# Pairing a minibinder with a strand of Listeria NAD kinase 2

An exposed protein strand poses a mixed chemical problem. Its backbone offers hydrogen bonds, while the hydrophobic and charged side chains around it each call for a different partner. The target here is NAD kinase 2 from Listeria innocua serovar 6a, which a 79-residue minibinder meets with a helix, a strand and the loop between them.

Target sequence: MAKTIFYFSYRKTEELHAKAKELKKITTDYGYELTDDYQKANVIISIGGDGAFLKSVRETGFRQDCLYAGIALTEQLGQYCDFHINQLDEIIKAAIEDRWLVRRYPTIYGTVNNTKAFYVLNEFNIRSSIIRTLTMDLYINDSHFETFRGDGMVISTPTGSTAYNKSVNGSIVDPLLPSMQVSELASINNNKFRTLGSSFILSPKRKLRIEIASEEGNNEFPMIGMDSEALSIQHVHEVNLEVGDRFINIIKLPKNSFWDKVKRNFL

Starting binder: MIKVTPDMTVIDVLLLYVNSRELPGGELVFTRLLPSEVPPDVEYLNEADPDADDAYVLHVRVDNGDTVTDGYYILRRRR

A model of the two together, with the target as the first chain:
Amino acid sequence: MAKTIFYFSYRKTEELHAKAKELKKITTDYGYELTDDYQKANVIISIGGDGAFLKSVRETGFRQDCLYAGIALTEQLGQYCDFHINQLDEIIKAAIEDRWLVRRYPTIYGTVNNTKAFYVLNEFNIRSSIIRTLTMDLYINDSHFETFRGDGMVISTPTGSTAYNKSVNGSIVDPLLPSMQVSELASINNNKFRTLGSSFILSPKRKLRIEIASEEGNNEFPMIGMDSEALSIQHVHEVNLEVGDRFINIIKLPKNSFWDKVKRNFL
Amino acid sequence: MIKVTPDMTVIDVLLLYVNSRELPGGELVFTRLLPSEVPPDVEYLNEADPDADDAYVLHVRVDNGDTVTDGYYILRRRR
Repeated sequence: MAKTIFYFSYRKTEELHAKAKELKKITTDYGYELTDDYQKANVIISIGGDGAFLKSVRETGFRQDCLYAGIALTEQLGQYCDFHINQLDEIIKAAIEDRWLVRRYPTIYGTVNNTKAFYVLNEFNIRSSIIRTLTMDLYINDSHFETFRGDGMVISTPTGSTAYNKSVNGSIVDPLLPSMQVSELASINNNKFRTLGSSFILSPKRKLRIEIASEEGNNEFPMIGMDSEALSIQHVHEVNLEVGDRFINIIKLPKNSFWDKVKRNFL
Repeated sequence: MIKVTPDMTVIDVLLLYVNSRELPGGELVFTRLLPSEVPPDVEYLNEADPDADDAYVLHVRVDNGDTVTDGYYILRRRR
């Protein structure tokens, strides 16, 4: 007999622990099980808005065999959270009363220097240090596309198109179109350096390779960021990116489509 | 191939669907139907006894952007 087992993911503050304890009690009062081991969970609940949601997906390993849901603490639900702290009953009602809406959101898969692989749900970004520009050679399916010089690049999922990508003038992309969007950050275009000068979108059949040459004046130690977090400054000579083979399964309310969220958050 | 048995929960069926490689994106709606909501002449996708006392109909709607499909299963009430 399969059981519904909940895992709650949140920042360990006194306030959020109290909120989590309240939600856990409601969950067990409905006859559901809890776990402190996310690998045993069927449902992973984040508490604290989109940032907490993205962190929970990463820390639990971008799992495809469970469901994710985000609970916001404020009326501003963001892109990934469809539930307010006072709406836990809707998640439980769906489990008990058998009404579930789930959306499968695409990811991007990549590697840095052909080593540790990663996934992102919003974006990967690579940015120059304040002192030096970043010169990068871009290859699409191993064919040289452009030599970029500037402050960096943002490579975005469709759901991530509303985040950092939007701030750098990328287009909003419907999540029904699994893709990755490449957006420039402060590119230089002159007689020596030519870039497309606009964002472009790649299908799942395309692979993007970014190379940073070892040469005088180039920044080989850029900042790498994933899902709205700056993760490290490290030596980078090559990044490989493609539309991921993983989709994140997110419990959604019918009234909170992607385009309803875009309208609510930006218009 | 999605194989649904009557002893599965709605969550079990949902997880079979969302882990299907046939659905690269889109929306899925899983609804337990009241007896009055079941369409006449419905063809169930699994082998089960629709007249069992604990039986109910699960309706699965898949919208992948190009097509919308409806499937109906017989499951057994559990909770």

All structures and binding outcomes are computed, not measured. Each step makes replacements in the current lead, the best binder so far, and is compared with it.

## Step 1: p.Asp12Leu and p.Gly26Asn

Binder Asp12, in the helix, grazes target Ala2, while loop residue Gly26 shares a backbone hydrogen bond with target Arg104. The replacements are predicted to impair binding severely. No reliable complex emerges, so the cause is uncertain, though the loop may need glycine's conformational freedom.

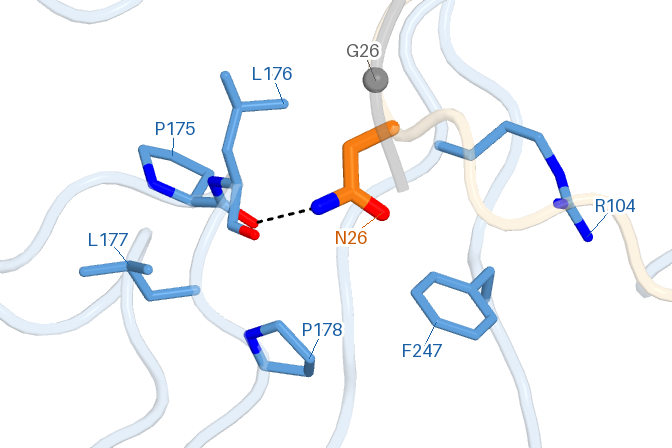
The p.Gly26Asn site near target Arg104, Leu176 and Phe247, with the old residue gray, the new one orange and the target blue. These views use one predicted model apiece and draw its polar contacts as dashes; the text counts only contacts that most of the models share.

## Step 2: p.Thr9Ser and p.Phe30Leu

Binder loop residue Thr9 brushes target Ala2, and strand residue Phe30 meets target Trp100 through both backbone and side chain. Predicted binding is essentially unchanged, and the lead stays. Ser9 has no stable partner, and Leu30 keeps only the backbone bond. New packing of binder Ile11 against target Tyr32 may compensate.

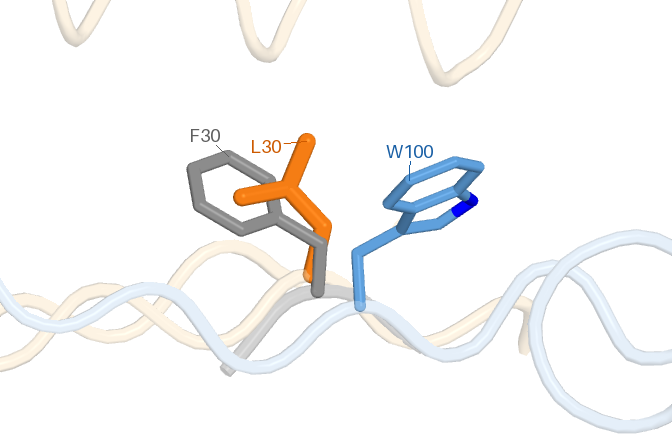
The p.Phe30Leu replacement beside target Trp100.

## Step 3: p.Val18Glu and p.Glu27Arg

In the binder helix, Val18 rests against target Arg104 and Asn249, its backbone bonding to the arginine. On the binder strand, Glu27 touches target Leu101 and forms a salt bridge with target Arg103. The modelled interaction gets much weaker. The binder cannot be placed reliably; charging a packed position and facing arginine with arginine are both plausible causes.

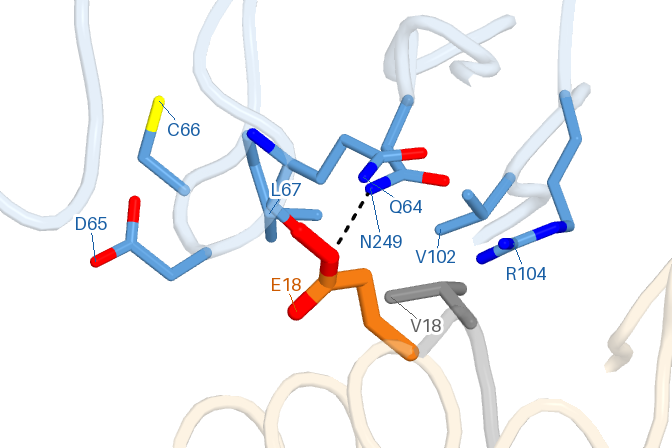
The p.Val18Glu replacement with target Leu67, Arg104 and Asn249.

## Step 4: p.Thr9Trp and p.Gly65Tyr

These binder loop residues only skim target Ala2 and Leu176, respectively. Predicted binding is about the same, and neither replacement is kept. Trp9 grazes target Tyr32 and Tyr65 lies against target Leu177, while binder Val18 loses its bond to target Arg104. The added bulk may be too peripheral to matter.

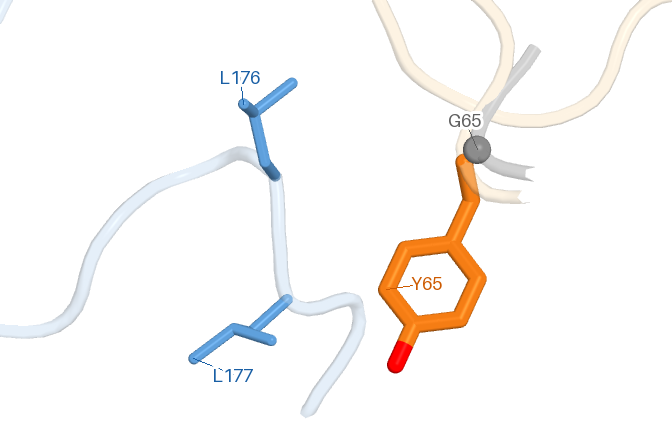
The p.Gly65Tyr site near target Leu176 and Leu177, with the old binder overlaid on the new pose.

## Step 5: p.Val10Pro and p.Pro24Thr

Val10 begins the binder helix against target Asp98, and loop residue Pro24 lightly touches target Arg104, Pro178 and Phe247. The modelled interaction holds level, leaving the lead in place. Neither new residue makes firm contact. Hydrogen bonds gained with target Tyr32 and Thr4 may offset losses elsewhere, including the salt bridge from binder Arg32 to target Asp98.

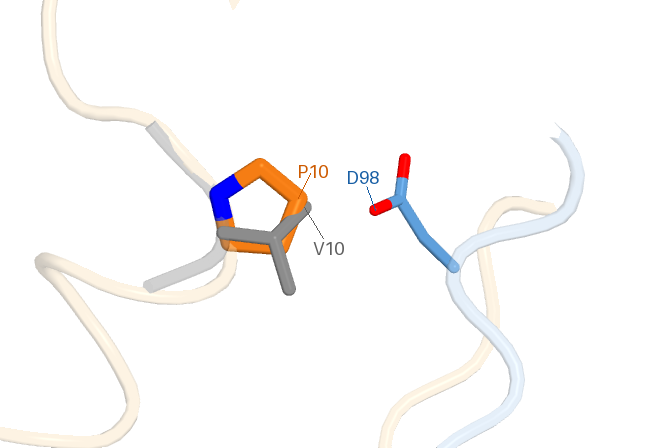
The p.Val10Pro site near target Asp98, with the old binder overlaid on the new pose.

## Step 6: p.Tyr17Gln and p.Glu27Tyr

Binder helix residue Tyr17 just reaches target Arg104, while Glu27 pairs with target Arg103. Predicted binding is sharply reduced, with no dependable complex to inspect. As in step 3, losing the salt bridge is a likely but unisolated cause.

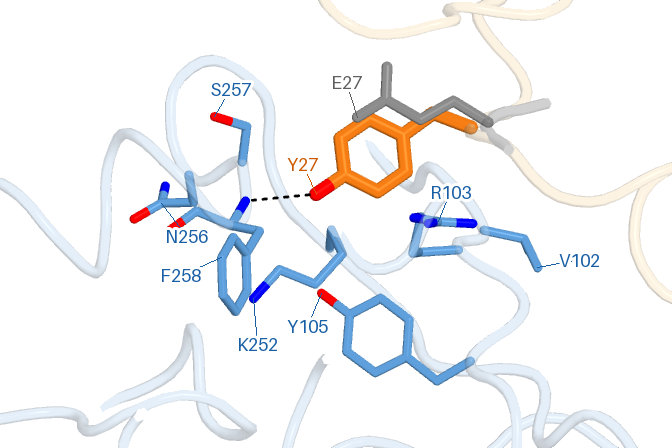
The p.Glu27Tyr replacement near target Arg103, Tyr105 and Lys252.

## Step 7: p.Tyr17Asp and p.Val18Asp

Both binder residues adjoin target Arg104, with Val18 also contacting target Asn249. The pair is predicted to diminish binding greatly, and the binder finds no convincing placement. Adjacent aspartates may destabilize the helix or resist losing their water, despite the nearby positive charge.

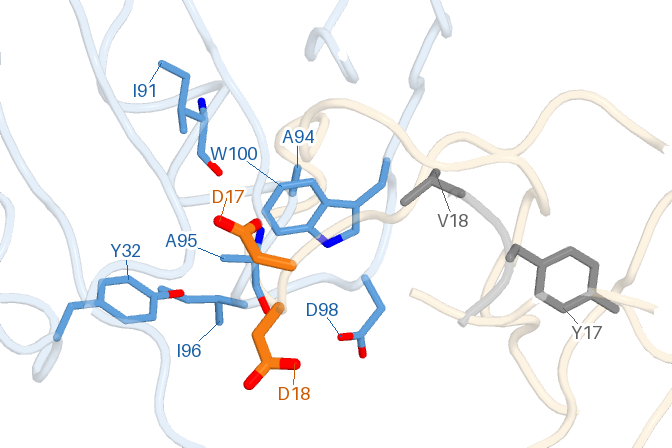
The p.Tyr17Asp and p.Val18Asp variant overlaid on the earlier pose, with target Tyr32, Asp98 and Trp100.

## Step 8: p.Val10Pro and p.Val29Glu

Binder Val10 contacts target Asp98, and strand residue Val29 skims target Trp100 and Leu101. Predicted binding is improved, and this variant becomes the current lead. Pro10 retains the Asp98 contact, while Glu29 forms a salt bridge with target Arg99 and lies against target Leu101. Since the proline also appears in the neutral step 5, the new charge pair is the likelier contributor, although it is not tested alone.

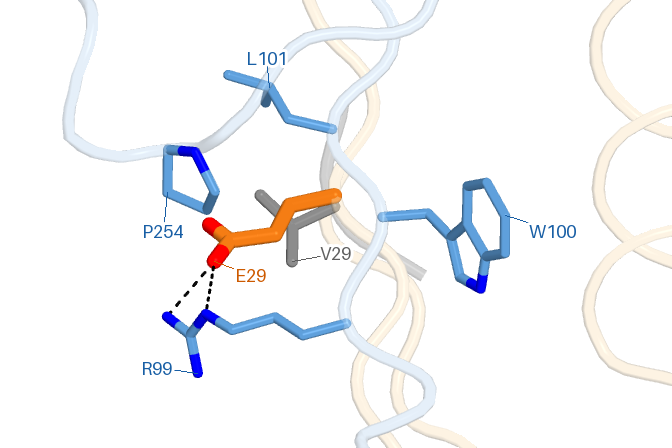
The p.Val29Glu replacement with target Arg99, Trp100 and Leu101.

## Step 9: p.Glu29Asp and p.Phe30Leu

Binder Glu29 now pairs with target Arg99, and Phe30 bonds to the backbone of target Trp100. The modelled interaction scarcely changes, so the lead stands. Asp29 bridges to both target Arg99 and Arg103, and Leu30 preserves the backbone bond. Either acid seems to suit this basic patch.

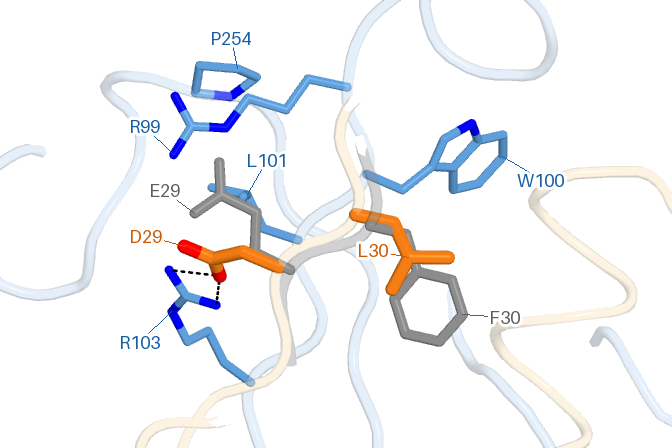
The p.Glu29Asp and p.Phe30Leu replacements with target Arg99, Trp100 and Arg103.

## Step 10: p.Leu14Ala and p.Pro24Thr

Binder helix residue Leu14 presses against target Leu67 and Val102, while the Pro24 backbone bonds to target Arg104. The replacements are predicted to boost binding greatly, and both carry forward. Ala14 contacts target Trp100, whereas Thr24 only brushes target Arg104 and Phe247. Binder Leu15 and Phe30 gain packing against target Cys66 and Val102, respectively, and binder Thr9 bonds to target Tyr32. Small, helix-friendly alanine may let its neighbours settle better, though a contribution from Thr24 cannot be excluded.

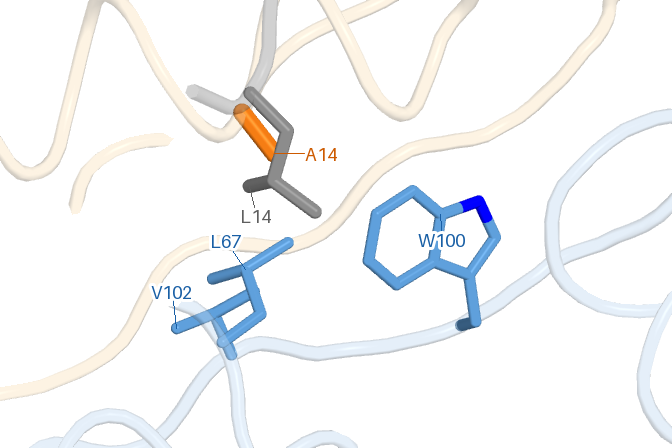
The p.Leu14Ala replacement among target Leu67, Trp100 and Val102.

## Step 11: p.Leu15Pro and p.Leu28Lys

Leu15 of the binder helix nestles among target Thr4, Asn42, Cys66 and Leu67; strand residue Leu28 packs and pairs with target Val102. The modelled interaction gets weaker. Pro15 retains only the Asn42 and Leu67 contacts. Lys28 keeps its backbone bond but approaches target Arg104, which loses its bond to binder Gly26. Reduced packing, helix strain and charge repulsion could all contribute.

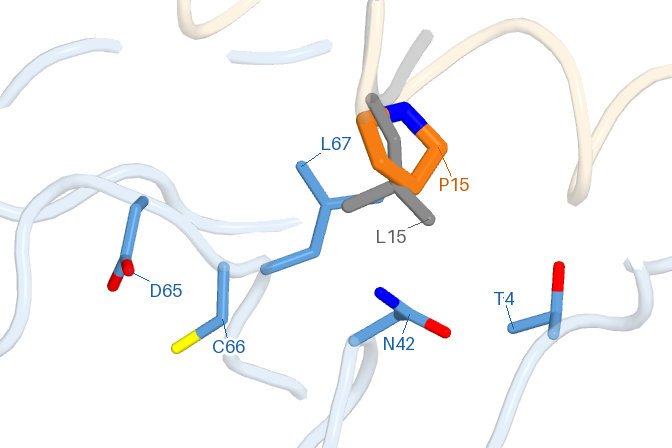
The p.Leu15Pro replacement with target Thr4, Asn42, Cys66 and Leu67.

## Step 12: p.Met8Phe and p.Val18Thr

Binder loop residue Met8 grazes target Met1, and Val18 sits against target Leu67 and Asn249. This pair is predicted to impair binding. Phe8 remains marginal, Thr18 loses the Leu67 contact, and binder Ile11 leaves target Trp100. Threonine's hydroxyl may fit this nonpolar contact poorly, in keeping with the acids tried here.

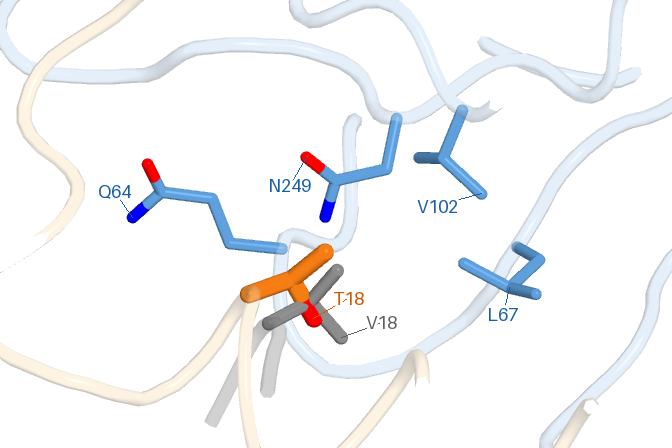
The p.Val18Thr replacement near target Leu67, Val102 and Asn249.

## Step 13: p.Leu15Lys and p.Phe30Ala

Binder Leu15 covers the patch around target Leu67, and Phe30 lies against target Trp100 and Val102. Predicted binding is greatly reduced. Lys15 touches only target Asn42, while Ala30 holds Trp100 but loses Val102. Thinning the hydrophobic contacts of helix and strand together probably explains the drop.

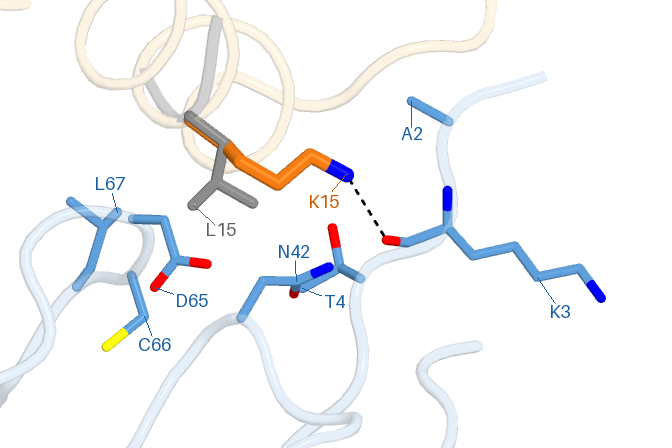
The p.Leu15Lys replacement with target Thr4, Asn42 and Leu67.

## Step 14: p.Leu23Phe and p.Gly25Arg

In the binder loop, Leu23 meets target Arg104 through packing and a backbone bond, while Gly25 skims target Arg104 and Phe247. The modelled interaction gets stronger, giving a new lead. Phe23 preserves leucine's contacts, and Arg25 bonds to the backbone of target Leu176 and rests on target Phe247. The backbones of binder Val18 and Thr24 also gain bonds to target Arg104. Together, the replacements may anchor the loop better.

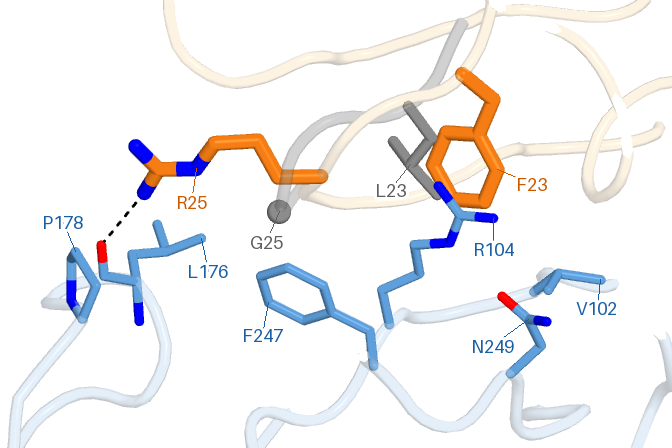
The p.Leu23Phe and p.Gly25Arg replacements with target Arg104, Leu176 and Phe247.

## Step 15: p.Met1Ser and p.Thr9Ser

The binder's Met1 has no lasting target contact, while its Thr9 touches and hydrogen-bonds to target Tyr32. Predicted binding is effectively unchanged, and neither replacement is kept. Ser1 stays free and Ser9 retains the bond, suggesting that a hydroxyl suffices there.

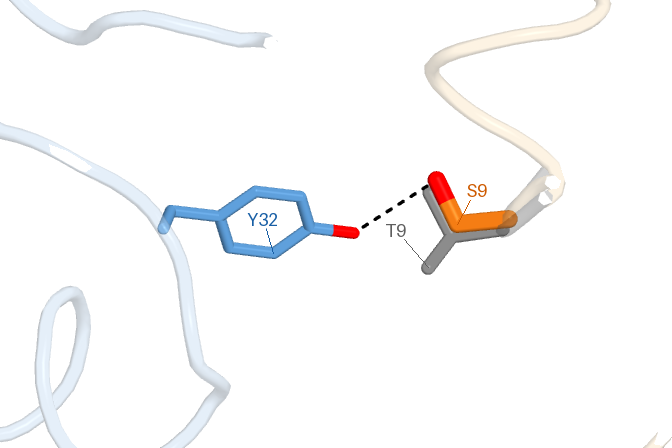
The p.Thr9Ser replacement beside target Tyr32.

## What the predictions favor

The best design comes from step 14 and is predicted to bind far better than the start. It carries p.Val10Pro, p.Leu14Ala, p.Leu23Phe, p.Pro24Thr, p.Gly25Arg and p.Val29Glu.

Final binder: MIKVTPDMTPIDVALLYVNSREFTRGELEFTRLLPSEVPPDVEYLNEADPDADDAYVLHVRVDNGDTVTDGYYILRRRR

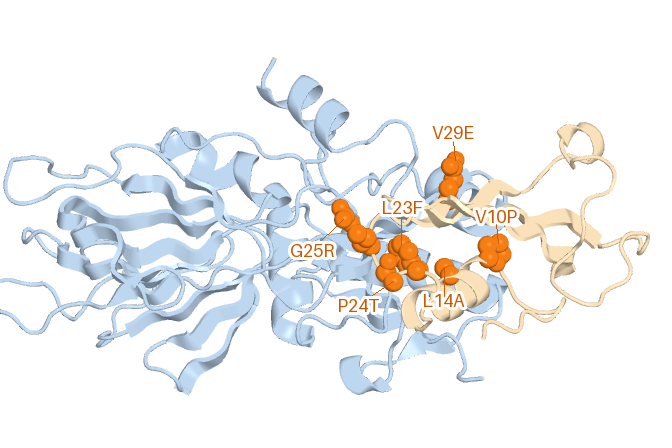
The final complex, with the target pale blue, the binder pale orange and side chains that differ from the start as orange spheres.

The predictions favor a binder whose positions 26, 28 and 30 pair with the backbone of target Arg104, Val102 and Trp100, with acids at 27 and 29 facing target Arg103 and Arg99. The binder helix fares best with a small residue at 14 and nonpolar ones at 15 and 18. Binder position 30 accepts phenylalanine or, in the earlier leads, leucine, while Phe23 and Arg25 together suit the loop.

Because the replacements come in pairs, individual preferences remain inferences. On that footing, the predictions argue against replacing binder Gly26 or Glu27, making position 18 polar, placing proline or lysine at 15, shrinking 30 to alanine, or putting a positive charge at 28 beside target Arg104.